Biochemist: The target is a winged helix-turn-helix domain-containing protein from a Deltaproteobacteria bacterium, and the binder is an antibody Fv.

Target: MNTHGDKQRQFVLECLQRSSCSIPEFRALGVLHSAARVMELRRVGHRIITEMEWSVAEDGKRHRVGRYTWMGREAEACPPQN

Starting design: VH: QVQLVQSGAEVKKPGSSVKVSCKASGGTFGNNPVSWVRQAPGQGLEWMGWIFPTDGDTNYAQKFQGRVIITADESSNTAYMELNSLKSEDTAVYYCAKEPGPIRVRGDIISINALAIWGQGTMVTVSS VL: DIVLTQTPLSLPVSLGDQASISCRSSQSLDSEDGINMLHWYLQKPGQSPKLLIYKVSNRASGVPDRFSGSGSGTDFTLKISRVEAEDLGVYFCSQSYQSPPITFGAGTKLELK

Structure prediction before any mutation:
Amino acid sequence: MNTHGDKQRQFVLECLQRSSCSIPEFRALGVLHSAARVMELRRVGHRIITEMEWSVAEDGKRHRVGRYTWMGREAEACPPQN
Amino acid sequence: QVQLVQSGAEVKKPGSSVKVSCKASGGTFGNNPVSWVRQAPGQGLEWMGWIFPTDGDTNYAQKFQGRVIITADESSNTAYMELNSLKSEDTAVYYCAKEPGPIRVRGDIISINALAIWGQGTMVTVSS
Amino acid sequence: DIVLTQTPLSLPVSLGDQASISCRSSQSLDSEDGINMLHWYLQKPGQSPKLLIYKVSNRASGVPDRFSGSGSGTDFTLKISRVEAEDLGVYFCSQSYQSPPITFGAGTKLELK
Repeated sequence: MNTHGDKQRQFVLECLQRSSCSIPEFRALGVLHSAARVMELRRVGHRIITEMEWSVAEDGKRHRVGRYTWMGREAEACPPQN
Repeated sequence: QVQLVQSGAEVKKPGSSVKVSCKASGGTFGNNPVSWVRQAPGQGLEWMGWIFPTDGDTNYAQKFQGRVIITADESSNTAYMELNSLKSEDTAVYYCAKEPGPIRVRGDIISINALAIWGQGTMVTVSS
Repeated sequence: DIVLTQTPLSLPVSLGDQASISCRSSQSLDSEDGINMLHWYLQKPGQSPKLLIYKVSNRASGVPDRFSGSGSGTDFTLKISRVEAEDLGVYFCSQSYQSPPITFGAGTKLELK
């Protein structure tokens, strides 16, 4: 069991349950691989959408960044047997 | 459902300028940029630049930098593309196009993030 | 700028044929968030381009399921399982993520032969 990955995954879930978060916002919170954590959460039944949005970086340039939004759980899925 | 309606065809002499308008109908431009894309006869599509109508922020393709000016008037829901110093190779159909806002499908919010809304095109002919 | 190379440039078909169109980008279109901003458009004669497929594999509203898209990295494919007369025209791929600028492939003309 990977307890470090489990802790980051839970942190990501808790953040998304409070508000949407962009990939840069997760990076600023110390989550460098938020996309992988989101994929893991989707795998176990969390509905998380990714929207691309316009953001202005510190250099003044407009960039399209990904933002995750937790939409709840899908219907109760059978957990994986392993 | 936003529709983009463009101004009519133009015939121009080399060295002159053209200004094509693009009016949003049935809604506003929203927060997505309005792009200008041209197509010479029998040729492919060429992105010229875009504008964010809410704040006037623009970006131009390098090929057109210095010759194209894209503007918008949010109060009239109209964007404009001006191309200066016209040459015969600027003969083309000029389109405005934009991404739609997010759509809802079965409770999910989906962003298309592609140019799904196109104007009808404006033919600009540059000839001596 | 990302260059998109389409093959073939001309694709003669009979109605009912399967058709396959390739789009290759000069740079990977893979993003950290797992989204590839690679889109397909159909331009019928005398008309504006119409969005067909967005983000590699998602059909736009009203697009029949005989159209499918696939790919990742630098290689992308549009397939038509059974060509109908209404499918004739020029197909363009486009990328919009690693911009500016938005860029287009040169087009593939699907025509009867």

How does the Fv sit?

Structural biologist: Mostly against the target's strands. Numbering is sequential along each chain; I mark binder residues VH or VL, and unmarked residues are the target's. VH Pro33, Trp50 and Phe52 gather around the target's Trp54, while VL Met37 and VH Asn113 lie against its Met52 and Arg64. Salt bridges join VH Asp55 to Arg62, VH Glu99 to Arg64, VH Asp108 to Arg47 and VL Glu32 to Arg27. All structures and binding changes here are computed, with no measurement to confirm them.

Biochemist: What happens with VH F52I, I110V and S111N plus VL E32D?

Structural biologist: The modelled interface deteriorates sharply, leaving no reliable pose. Removing the VH Phe52 ring from Trp54 and Arg62 may contribute, as may shortening the acid that reaches Arg27, but the substitutions cannot be separated.

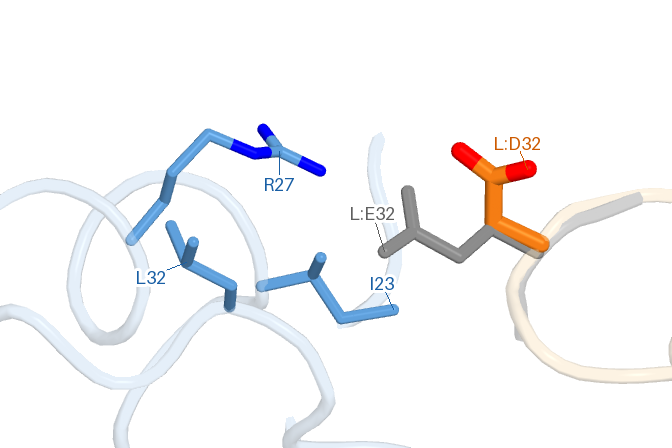
VL E32D overlaid on the earlier pose near Ile23, Arg27 and Leu32, with the old side chain gray, the new orange and target residues blue. Only one of the repeated predictions is pictured each time, with dashes for its possible hydrogen bonds; some don't hold up in repeat predictions, and the text doesn't count them.

Biochemist: And VH F52E, I109V and N113M with VL E32F?

Structural biologist: This candidate is predicted to destabilize the complex greatly. Its placement is uncertain, but it gives up both the ring against Trp54 and the charge facing Arg27, either of which could matter.

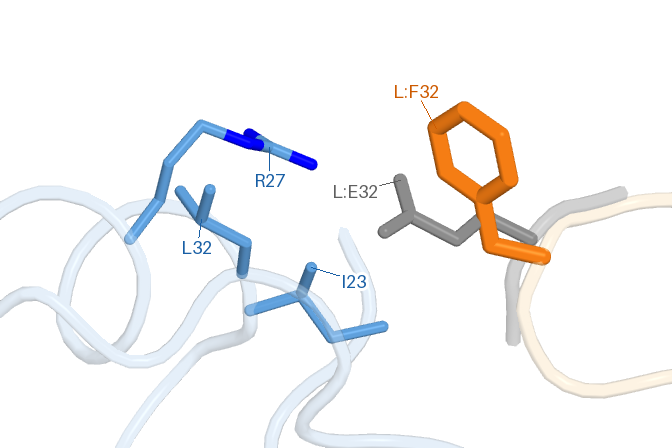
VL E32F overlaid on the earlier pose near Ile23, Arg27 and Leu32.

Biochemist: What about VL Y97L, in CDR-L3?

Structural biologist: The modelled interface is essentially unchanged. The tyrosine only grazes Met52 and Arg64, and leucine makes no lasting contact, so apparently little is lost.

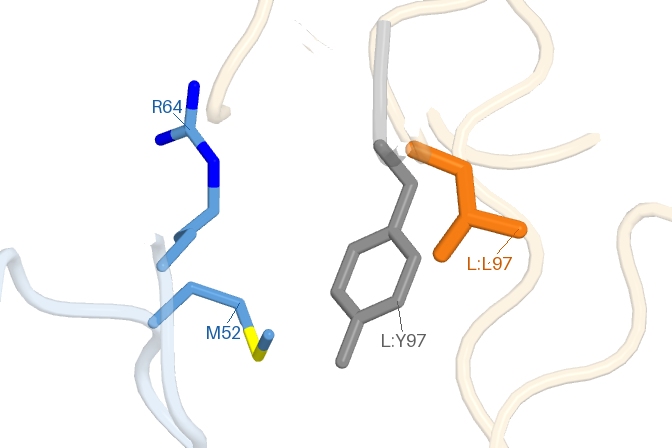
VL Y97L beside Met52 and Arg64.

Biochemist: How do VH P33A and F52I fare with VL M37T and S96A?

Structural biologist: They are predicted to destabilize the complex severely, and no dependable pose emerges. Side chains covering Trp54, Met52 and Arg64 shrink together, which plausibly strips away too much packing.

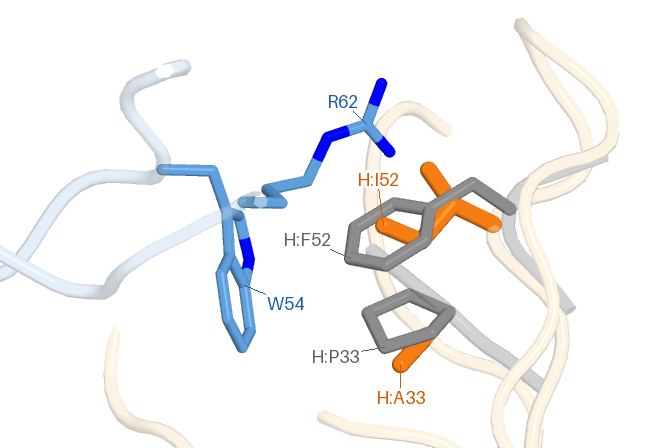
VH F52I and P33A overlaid on the earlier pose near Trp54 and Arg62.

Biochemist: And VH D55N alone, in CDR-H2?

Structural biologist: The modelled interface deteriorates, and the pose becomes uncertain. Asparagine keeps aspartate's size without its charge, suggesting that the salt bridge to Arg62 matters in this design.

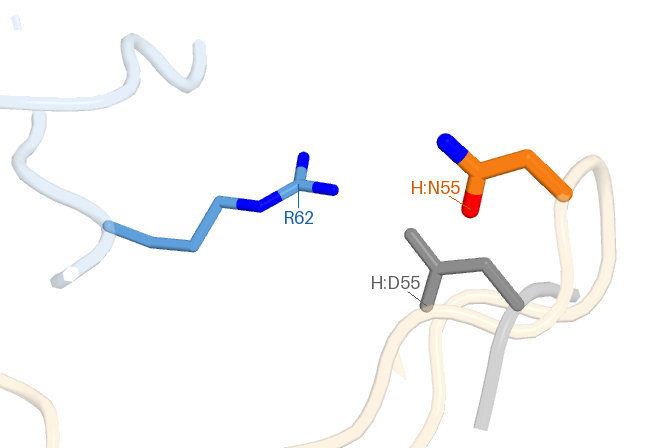
VH D55N beside Arg62.

Biochemist: What does VH D108Y do in CDR-H3?

Structural biologist: Predicted stability holds about level. The salt bridge to Arg47 goes and tyrosine merely brushes Gln81, so this ion pair seems dispensable.

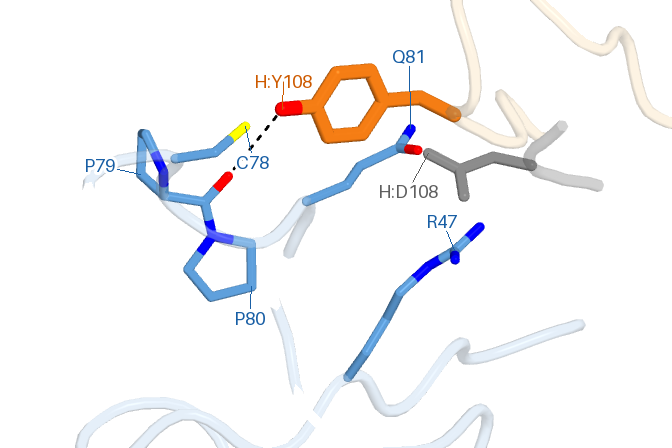
VH D108Y with Arg47 and Cys78 through Gln81.

Biochemist: And VH D57E, in CDR-H2?

Structural biologist: The modelled interface neither improves nor deteriorates appreciably. Aspartate scarcely reaches Arg62, whereas the longer glutamate lies against it and forms a salt bridge. The contacts don't explain why that brings no gain.

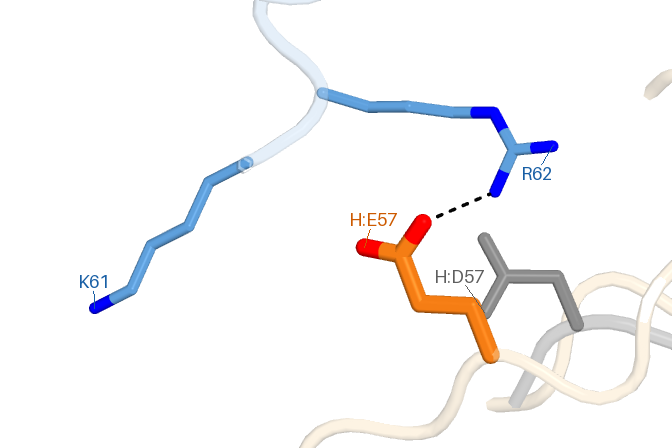
VH D57E near Lys61 and Arg62.

Biochemist: What about VH P33T with F52A?

Structural biologist: Strong destabilization is predicted, without a trustworthy pose. Both original residues rest against Trp54, and alanine cannot supply a ring's broad surface, so lost packing is a likely cause. The starting design remains the running best.

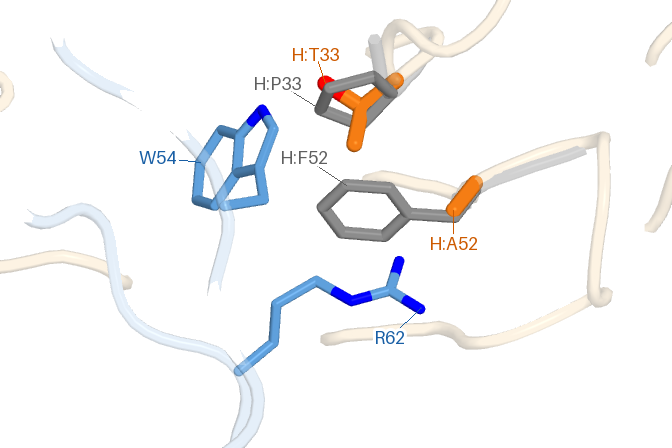
VH F52A and P33T overlaid on the earlier pose near Trp54 and Arg62.

Biochemist: How does VH S111D, in CDR-H3, fare?

Structural biologist: The modelled interface improves, making this the running best. Serine has no persistent partner, but aspartate hydrogen-bonds to the Met52 backbone, perhaps anchoring the loop to that strand. The VH Gly107 backbone also bonds to Arg47 and VH Ile109 meets Ile49, although VL Ile35 leaves Thr50 and Met52.

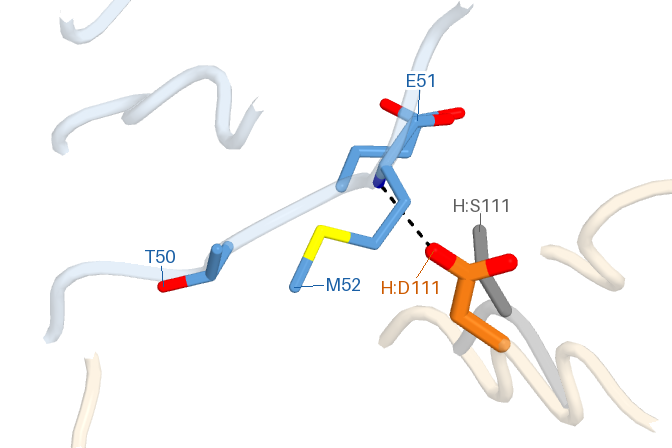
VH S111D beside Thr50, Glu51 and Met52.

Biochemist: On that background, what about VH D57N with VL M37F, Q98E and S99A?

Structural biologist: Together they are predicted to stabilize the complex, and all are carried forward. VL Phe37 covers Met52 and Arg64, where methionine by now reaches only Met52. VL Glu98, unlike the unengaged glutamine, forms a salt bridge with Lys61 and a hydrogen bond with His63. VL Ala99 settles against Trp54 and pairs backbone to backbone with Arg62.

Meanwhile, VH positions 55 and 57 lose salt bridges that they make to Arg62 in the preceding model, and VH Asn32 and VH Pro33 loosen from Trp54. The VL gains may outweigh those losses, but no single substitution can take the credit.

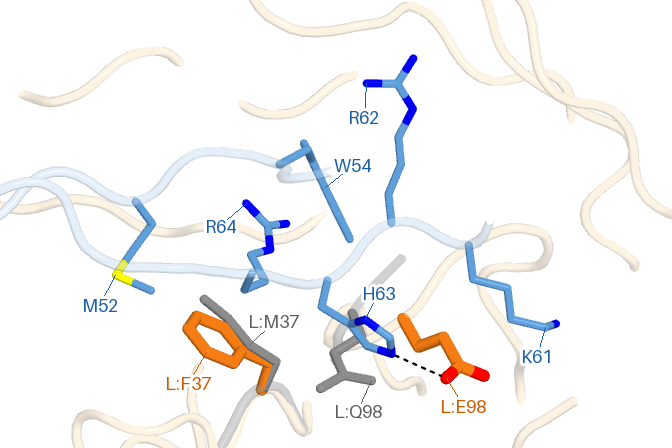
VL Q98E and M37F near Met52, Trp54 and Lys61 through Arg64, with the old binder overlaid on the new pose.

Biochemist: What follows from VH P33T with N113Y?

Structural biologist: The modelled interface deteriorates badly, with no credible pose. VH Pro33 now only skims Trp54, whereas VH Asn113 fits against Met52 and Arg64. A bulky tyrosine might crowd that spot, though the proline's loss could also count.

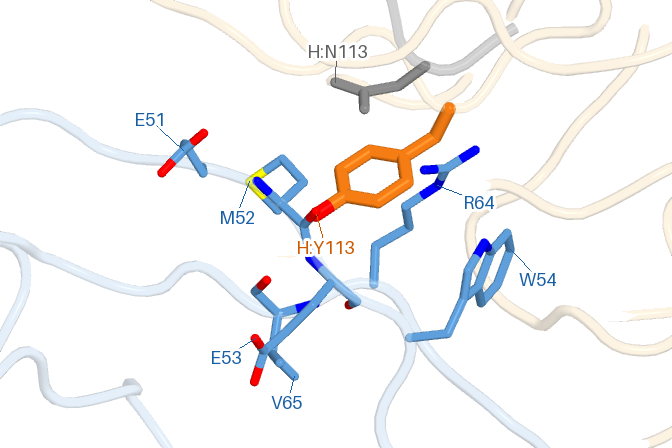
VH N113Y overlaid on the earlier pose near Met52, Trp54 and Arg64.

Biochemist: And VH R104Y with G107D?

Structural biologist: Predicted stability hardly moves, so neither is kept. VH Tyr104 trades arginine's faint touch on Ile49 for a hydrogen bond to Glu51, VH Asp107 just reaches Arg47, and VL Ile35 regains Met52. Added contacts need not add stability.

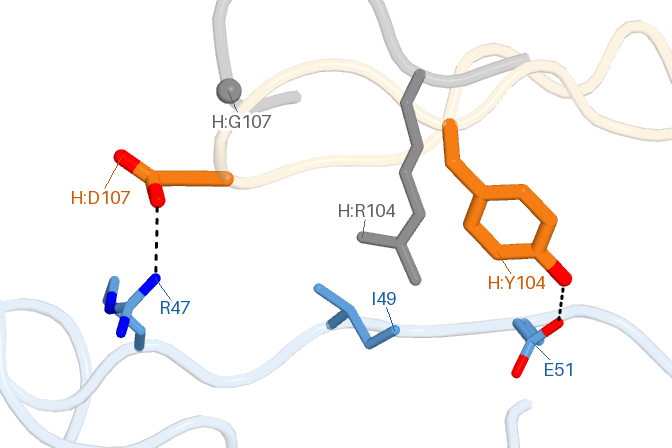
VH R104Y and G107D near Arg47, Ile49 and Glu51.

Biochemist: What about VH T58P with D111Q?

Structural biologist: The pair is predicted to stabilize the complex and becomes the running best. VH Asp111 by this stage only brushes Glu51 and Met52; glutamine lies against both and bonds to the Met52 backbone, while VH Asn113 slips off Met52. A longer, neutral side chain may sit better beside acidic Glu51. VH Pro58, like the threonine, makes no regular contact, but could help by stiffening CDR-H2.

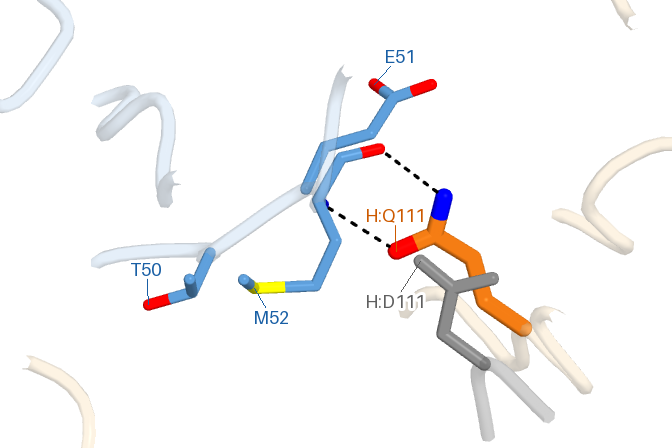
VH D111Q beside Thr50, Glu51 and Met52.

Biochemist: How about VH P33L, E99W and Q111K with VL S96D?

Structural biologist: The modelled interface deteriorates steeply, and the Fv cannot be placed reliably. Tryptophan cannot keep the VH Glu99 salt bridge to Arg64, and the hydrogen bonds from VH Gln111 to Met52 and VL Ser96 to Arg64 are also at risk. Any of these could be responsible.

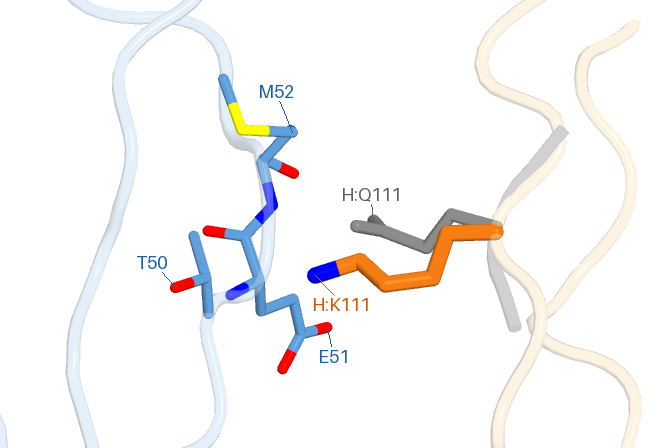
VH Q111K overlaid on the earlier pose near Thr50, Glu51 and Met52.

Biochemist: And VL F37L alone, in CDR-L1?

Structural biologist: It is predicted to destabilize the complex greatly. Leucine keeps Arg64 but loses Met52, VH Asn113 lets go of Arg64, and VL Asp1 loses a salt bridge to Lys61. Earlier VH contacts with Trp54 and Arg62 return without compensating. The ring probably spans Met52 and Arg64 in a way leucine cannot.

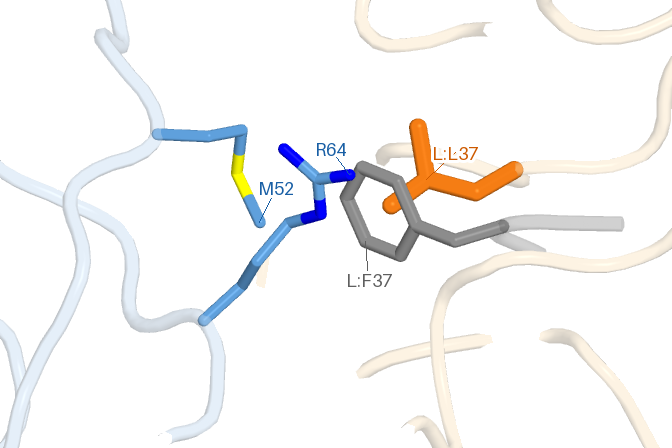
VL F37L beside Met52 and Arg64.

Biochemist: What do VH F52G, I109Y and N113I do with VL P100S?

Structural biologist: The modelled interface deteriorates heavily. VH Gly52 loses Trp54 and scarcely meets Arg62. VH Tyr109 bonds to Glu51 but leaves Ile49, and VL Ser100 touches Lys61 without the former backbone hydrogen bond. VH Ile113 preserves the Arg64 contacts, though VL Ser96 loses a hydrogen bond there. The missing ring is one suspect among several.

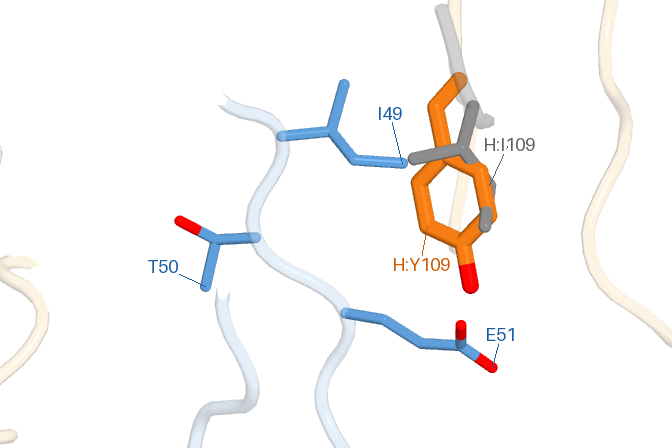
VH I109Y near Ile49, Thr50 and Glu51.

Biochemist: Which design is best overall?

Structural biologist: The one carrying VH D57N, T58P and S111Q with VL M37F, Q98E and S99A. Its modelled interface is far better than the starting one, though confidence in the structure is moderate.

Final design: VH: QVQLVQSGAEVKKPGSSVKVSCKASGGTFGNNPVSWVRQAPGQGLEWMGWIFPTDGNPNYAQKFQGRVIITADESSNTAYMELNSLKSEDTAVYYCAKEPGPIRVRGDIIQINALAIWGQGTMVTVSS VL: DIVLTQTPLSLPVSLGDQASISCRSSQSLDSEDGINFLHWYLQKPGQSPKLLIYKVSNRASGVPDRFSGSGSGTDFTLKISRVEAEDLGVYFCSQSYEAPPITFGAGTKLELK

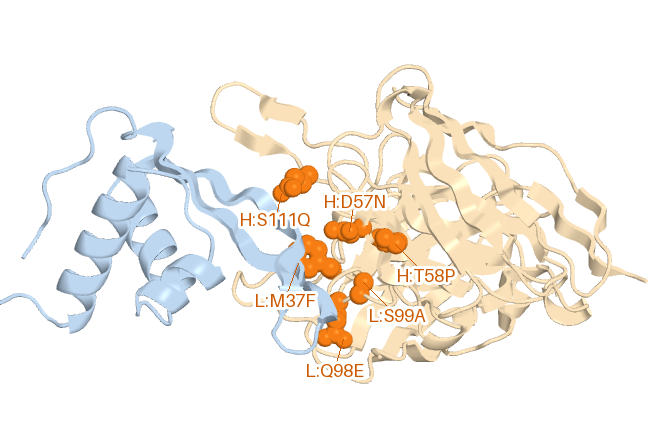
The whole final complex, with the target pale blue, the binder pale orange and side chains that differ from the start as orange spheres.

Biochemist: So what does this target want from a binder?

Structural biologist: The predictions favor aromatic cover for its strands: VH Trp50 and VH Phe52 against Trp54, and VL Phe37 across Met52 and Arg64. They favor acids facing its basic residues, with VH Glu99 at Arg64, VL Glu32 at Arg27, and VL Asp1 and VL Glu98 near Lys61. They also favor hydrogen bonds to its backbone, from a polar side chain such as VH Gln111 at Met52, and from the CDR-L3 main chain at Arg62 and Arg64.

They argue against leucine at VL 37 and, in the starting design, against neutralizing VH Asp55. Every candidate replacing VH Pro33, Phe52 or Asn113 is predicted to be much less stable, although those substitutions always come with others. New contacts from VH 57 or VH 104 bring no evident predicted benefit.